# Minibinder mutations against a Chloroflexota DUF86 domain-containing protein

The binder covers a surface of helices and loops on a DUF86 domain-containing protein from Chloroflexota, where aromatic, aliphatic and charged side chains lie together. All structures and binding effects here are computed, and none is measured.

Target sequence: MSKKSPADYLRDLLQELDDIATFTSEGKPGFFTDAKTRKAVIRSYEVIGEIAKRLPDNLRNANPQVDWRKLIGFRDFLAHHYEEVILEFIWDAVDDLPALRATITKMLDDLVVGE

Starting minibinder, 93 residues: LPEEDRRAYEAFRARIAAIFEKYEPYMTESQKNVGYILSLYATKMIEKGIPPTLKIAVEGSDAGEVPAGEILRRLKRGLAEMEREIAEARARQ

Co-folded model of the target and the binder:
Amino acid sequence: MSKKSPADYLRDLLQELDDIATFTSEGKPGFFTDAKTRKAVIRSYEVIGEIAKRLPDNLRNANPQVDWRKLIGFRDFLAHHYEEVILEFIWDAVDDLPALRATITKMLDDLVVGE
Amino acid sequence: LPEEDRRAYEAFRARIAAIFEKYEPYMTESQKNVGYILSLYATKMIEKGIPPTLKIAVEGSDAGEVPAGEILRRLKRGLAEMEREIAEARARQ
């Protein structure tokens, strides 16, 4: 069984970010009224946090503008079921995702070009 | 943000910091991460203001609206439960 490459992890992360953008495309009211949408967004954040944890240290350290502890910690936070009291916090985190996507895209481009 | 509400979230954030100061060697990485996230949440509430109600989801149910003061009470209860777990871990060493 082969291990995913760092580039594969970054592609997976970008897919999850694109999925969240799709899930939240109808805005805040849709997020708060549709339990299926909320579960999908929360699951995507959990995957993003797991990927962030598995990335090589050197990739994370080269990109300190990303709050990696927040991404990893958000997964741990959601696993303790705090989502029932933080829907607004989950939604507010969506505002940060375009900047994260831009950084992950650049990280992937740099890694692939260097291959 | 009403002054009383702002001070309540500042006190909550300060309590998290005090837990780290007292207990950090006995905290799991997950507990440290949860504390970090709670501090970020408190900071966001201080900066953006607190709406009179917030929406929550409970497992197995639709989202409900809850007064903002009740949300803070729930967060404080969760933090107290985590602190008790950490204190128990410290006592077993």

Each design is made from the parent sequence, the best so far. Mutations carry forward only when a design becomes the new parent.

1. Val34 to Ala shortens a helix 2 side chain that rests against target Asp76, Phe77 and Tyr82. The variant should bind less tightly than the parent sequence, according to the prediction. Alanine only grazes target Phe77 and His81, probably leaving this patch underfilled in this background.

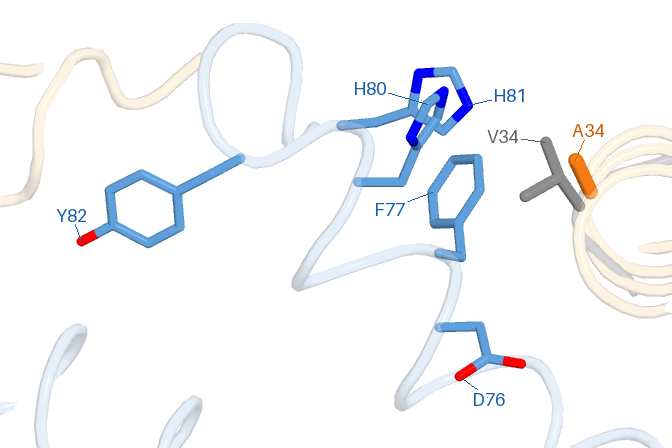
Val34 to Ala (old side chain gray, new orange) with target Asp76, Phe77, His81 and Tyr82 (blue). These views use one predicted model apiece and draw its polar contacts as dashes; the text counts only contacts that most of the models share.

2. Leu40 to Asp replaces a helix 2 residue lying against target Lys70. This sequence is predicted to bind more loosely. Aspartate hardly reaches the lysine, suggesting that covering its hydrocarbon stem matters more than offering an opposite charge.

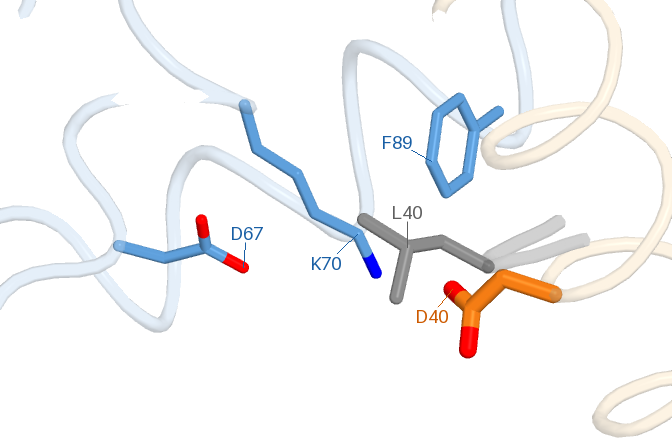
Leu40 to Asp with target Asp67, Lys70 and Phe89.

3. Lys55 to Arg and Asp62 to Gln alter a strand residue touching target Phe32 and a loop residue skimming target Arg38. The pair has a neutral predicted influence on binding. Both contacts persist, and Arg55 adds a backbone hydrogen bond with target Leu87, perhaps offset by packing lost elsewhere.

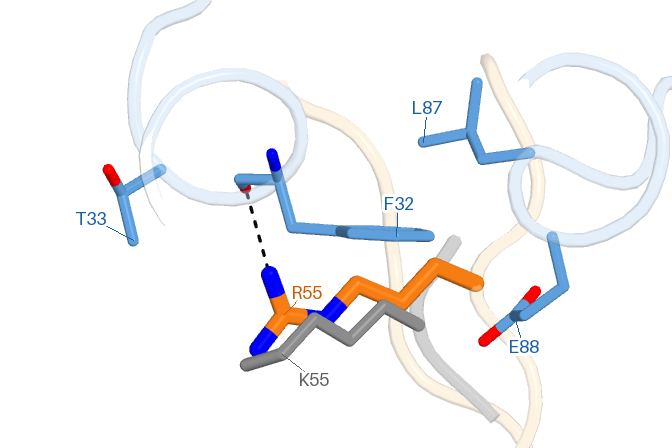
Lys55 to Arg with target Phe32 and Leu87.

4. Tyr36 to Arg and Ile37 to Met change neighbors on helix 2. Tyrosine hydrogen-bonds to target Asp67 and leans on Arg69 and Lys70, while isoleucine sits among target Lys70, Gly73, Phe74, Phe77 and Phe89. The variant is expected to bind far less tightly. Its placement is too uncertain to assign contacts. Arginine may be repelled by the basic target residues, but neither mutation is tested alone.

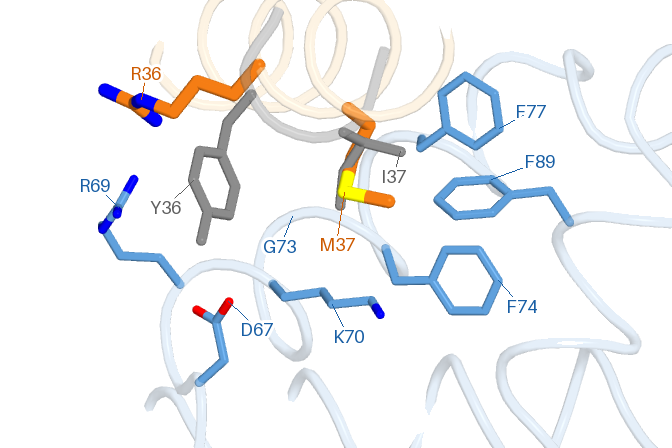
Tyr36 to Arg and Ile37 to Met with target Asp67, Arg69, Lys70 and Phe77.

5. Val58 to Ala trims a loop residue touching target Glu84. The sequence binds with unchanged tightness in the prediction. Alanine has no lasting contact, so the valine apparently contributes little in this pose.

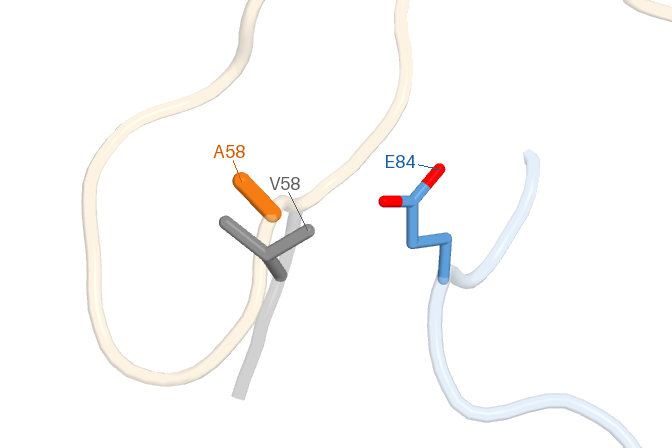
Val58 to Ala with target Glu84.

6. Ala57 to Leu enlarges a strand residue resting on target Leu87. Its computed influence on binding is neutral. Leucine also reaches target Ile42, Tyr82 and Val85, with a backbone hydrogen bond to Val85. Helix 2 loses some contacts and gains others, which may cancel any benefit.

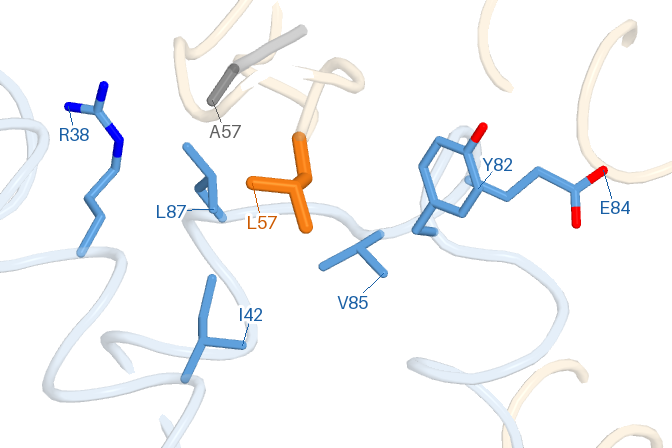
Ala57 to Leu with target Ile42, Tyr82, Val85 and Leu87.

7. Lys48 to Gly removes a helix 2 side chain that brushes target Asp92. The variant is expected to bind as well as the parent sequence. Glycine has no stable partner, and the lysine's contact is probably too marginal to miss.

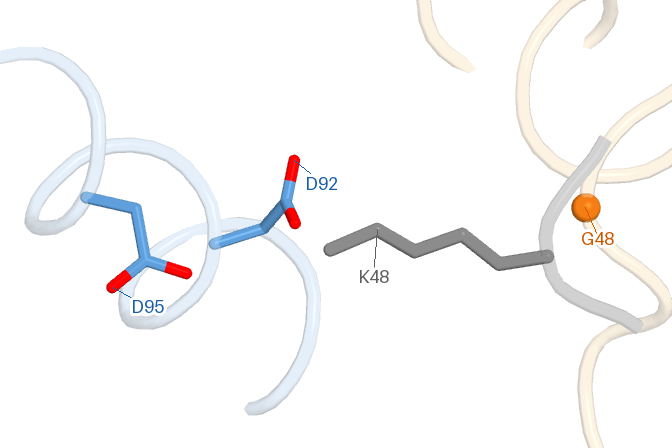
Lys48 to Gly with target Asp92 and Asp95.

8. Lys44 to Phe, Ala57 to Pro and Glu59 to Met change helix 2, the strand and the following loop. The old residues touch target Asp92, Leu87 and, faintly, His81, respectively. This sequence is predicted to bind more tightly and becomes the parent. The binder shifts, and Met59 settles among target Arg38, Ile42, Tyr82, Val85 and Leu87. Pro57 meets target Phe32 and Leu87, and Phe44 meets target Glu88, Phe89 and Asp92. Backbone hydrogen bonds join Pro57 to target Leu87 and Met59 to target Val85. Nonpolar burial and backbone pairing plausibly explain the joint gain.

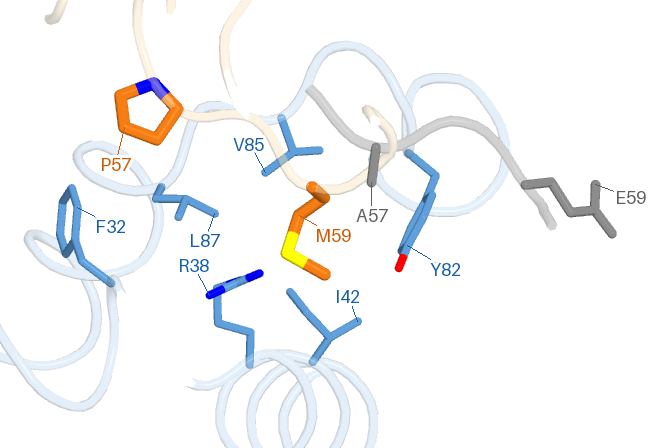
Glu59 to Met and Ala57 to Pro, with the old binder overlaid on the new pose, beside target Phe32, Ile42, Val85 and Leu87.

9. Leu38 to Ala shrinks a helix 2 residue touching target Phe77. The mutation favors predicted binding and is carried forward. Alanine makes no steady contact, but binder Val34 regains target Phe77, binder Leu40 reaches target Phe89, and binder Arg74 forms a salt bridge with target Glu84. Less bulk may let the helix seat better.

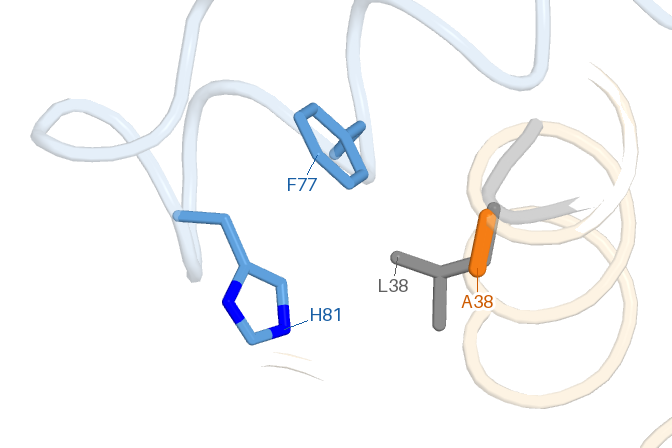
Leu38 to Ala with target Phe77 and His81.

10. Asn33 to His, Leu40 to Tyr and Phe44 to Leu all fall on helix 2. Asparagine touches target Gly73 and hydrogen-bonds to Asp76, leucine covers target Lys70 and Phe89, and phenylalanine meets target Ile86, Glu88 and Phe89. The variant is expected to bind far less tightly. His33 keeps only target Gly73, Leu44 keeps only target Phe89, and Tyr40 disengages. The damage probably reflects losses all along the helix.

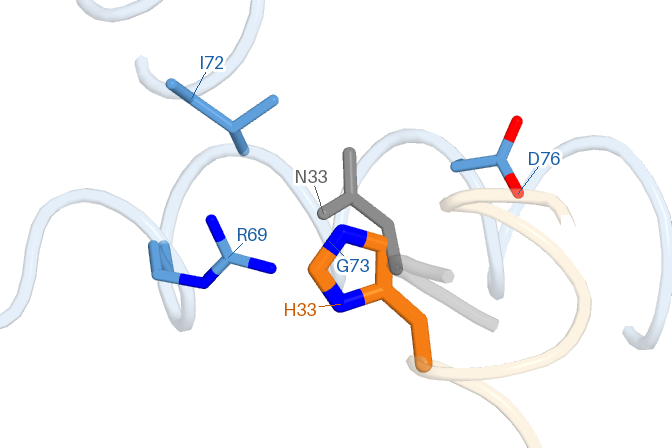
Asn33 to His with target Gly73 and Asp76.

11. Asn33 to His now accompanies Ile37 to Thr. Asparagine engages target Gly73 and Asp76, and isoleucine contacts target Lys70, Gly73, Phe74 and Phe77. The sequence is modelled as binding more loosely. Histidine retains the hydrogen bond to target Asp76. Threonine bonds to the backbone of target Gly73 and keeps Phe77 but loses Lys70 and Phe74. It may be too small and polar here, though its effect is not isolated.

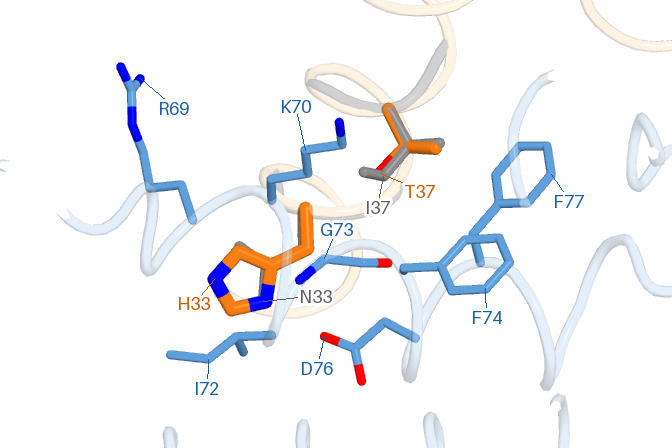
Asn33 to His and Ile37 to Thr with target Gly73, Phe74, Asp76 and Phe77.

12. Val34 to Ala and Met59 to Glu alter residues lying, respectively, on target Asp76 and Phe77 and in the target pocket around Ile42. Together they are predicted to disfavor binding. Alanine merely brushes target His81. Glutamate forms salt bridges with target Arg38 and Lys39 but gives up Tyr82 and Leu87. The charge pairs seemingly cannot repay the packing lost across both sites.

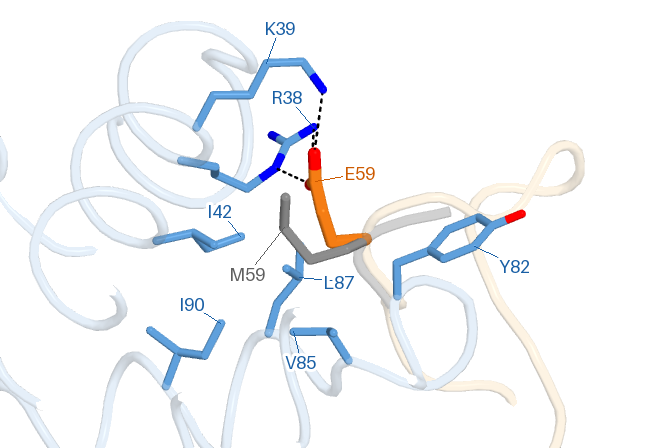
Met59 to Glu with target Arg38, Lys39, Ile42, Tyr82 and Leu87.

13. Ile37 to Tyr and Ala42 to Pro both change helix 2. Isoleucine touches target Lys70, Gly73, Phe74 and Phe77, while alanine has no regular partner. The variant is expected to bind more tightly and becomes the parent sequence. Tyrosine keeps those contacts and adds target Phe89. Binder Ser30 gains a hydrogen bond to target Asp76, and binder Lys48 a salt bridge with target Glu88. The ring may fill the aromatic patch better, although Pro42, without steady contact itself, could contribute by reshaping the helix.

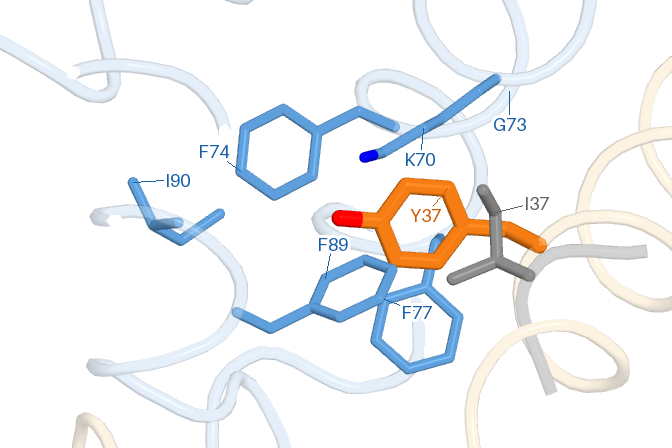
Ile37 to Tyr with target Lys70, Phe74, Phe77 and Phe89.

14. Val34 to Ala recurs in a parent whose valine rests only on target Asp76. The sequence binds with unchanged predicted tightness. Alanine touches target Asp76 and Phe77, and binder Ala38 also reaches Phe77. Unlike in design 1, the helix seems able to settle around the smaller side chain.

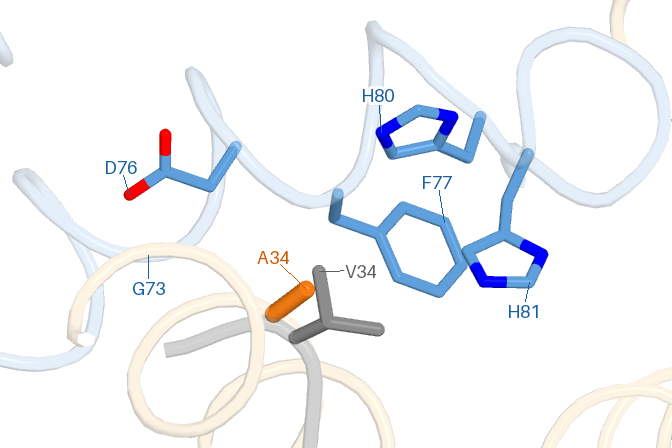
Val34 to Ala with target Gly73, Asp76 and Phe77.

15. Leu40 to Glu puts an acid where leucine spans target Lys70 and Phe89. The mutation strongly disfavors computed binding. Glutamate keeps only Phe89 and forms no salt bridge with the lysine, while binder Ser30 loses its hydrogen bond. As with aspartate, charge appears a poor substitute for nonpolar cover.

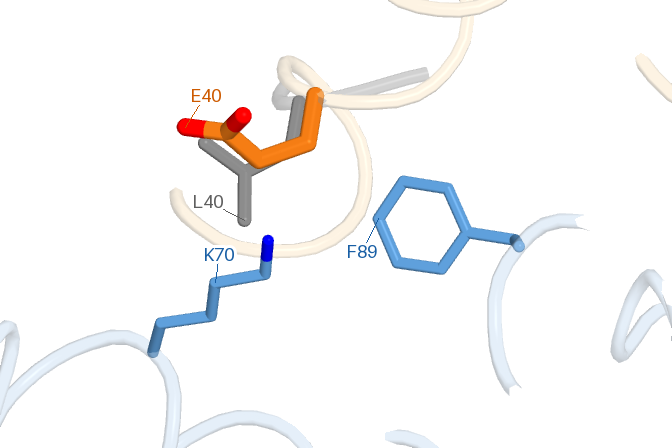
Leu40 to Glu with target Lys70 and Phe89.

16. Met45 to Ser, Ile56 to Met and Arg74 to Tyr affect helix 2, the strand and helix 3. Methionine grazes target Ile86, isoleucine rests on it, and arginine touches target Glu84. The variant is expected to bind far less tightly. Ser45 loses contact, Met56 touches target Ile86 and Glu88, and Tyr74 stays on target Glu84. Binder Ser30 and Lys48 lose polar bonds, but the contacts do not clearly explain so large a drop.

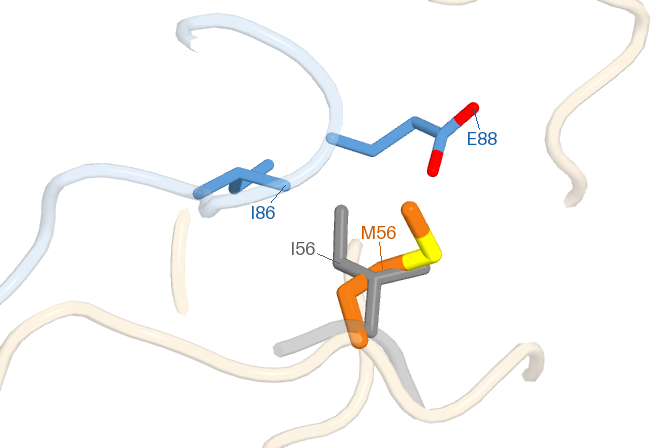
Ile56 to Met with target Ile86 and Glu88.

17. Lys32 to Tyr and Phe44 to Lys replace helix 2 residues that, respectively, skim target Arg69 and cover target Ile86, Glu88 and Phe89. The sequence is predicted to bind about as tightly as its parent. Tyr32 lies against target Arg69. Lys44 keeps target Phe89 and forms a salt bridge with Asp92, but approaches the like charge of target Lys70. Gains and losses probably balance.

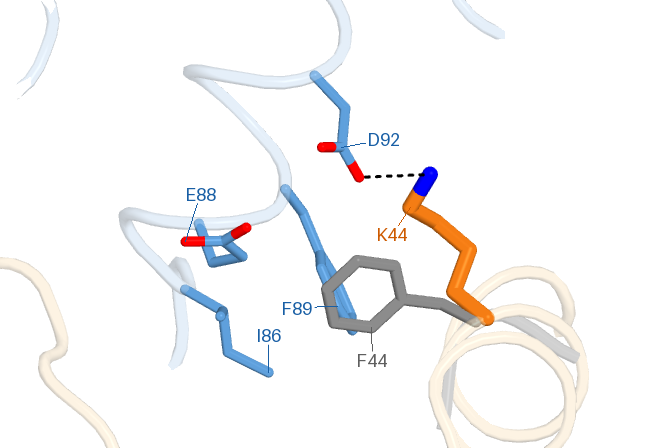
Phe44 to Lys with target Ile86, Glu88, Phe89 and Asp92.

The best overall is design 13, which has a confidently modelled interface and is predicted to bind far better than the start. It carries Ile37 to Tyr, Leu38 to Ala, Ala42 to Pro, Lys44 to Phe, Ala57 to Pro and Glu59 to Met.

Final sequence: LPEEDRRAYEAFRARIAAIFEKYEPYMTESQKNVGYYASLYPTFMIEKGIPPTLKIPVMGSDAGEVPAGEILRRLKRGLAEMEREIAEARARQ

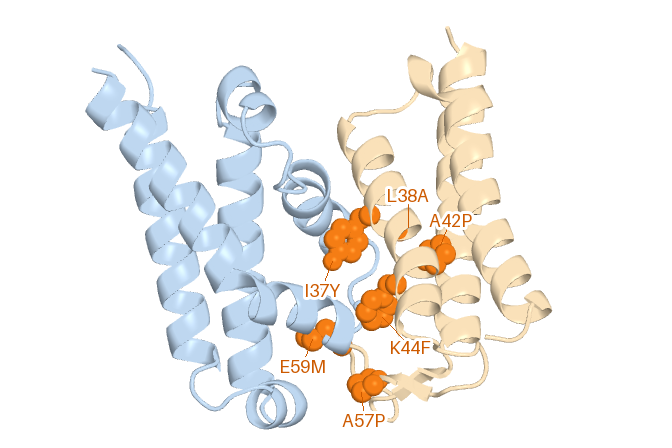
The final complex, with the target pale blue, the binder pale orange and side chains that differ from the start as orange spheres.

The predictions favor a binder that covers two largely nonpolar target patches. On helix 2, they favor a large side chain such as Tyr37 against target Phe74, Phe77 and Phe89, with Leu40 across target Lys70 and Phe89 and a small residue at binder position 38. Hydrogen bonds flank this patch, from binder Ser30 and Asn33 to target Asp76 and from binder Tyr36 to target Asp67. At the second patch, binder Pro57 and Met59 pair with the backbone of target Leu87 and Val85, and the long nonpolar methionine fills the pocket by target Ile42 and Tyr82. Tyr37, Pro57 and Met59 all arrive with other mutations, so their individual worth is inferred.

Binder position 34 tolerates alanine in the final background, and position 44 accepts lysine alongside Tyr32. The predictions argue most clearly against an acid at binder position 40 and, more tentatively, against a small polar residue at 37 or trading nonpolar packing for salt bridges at 59.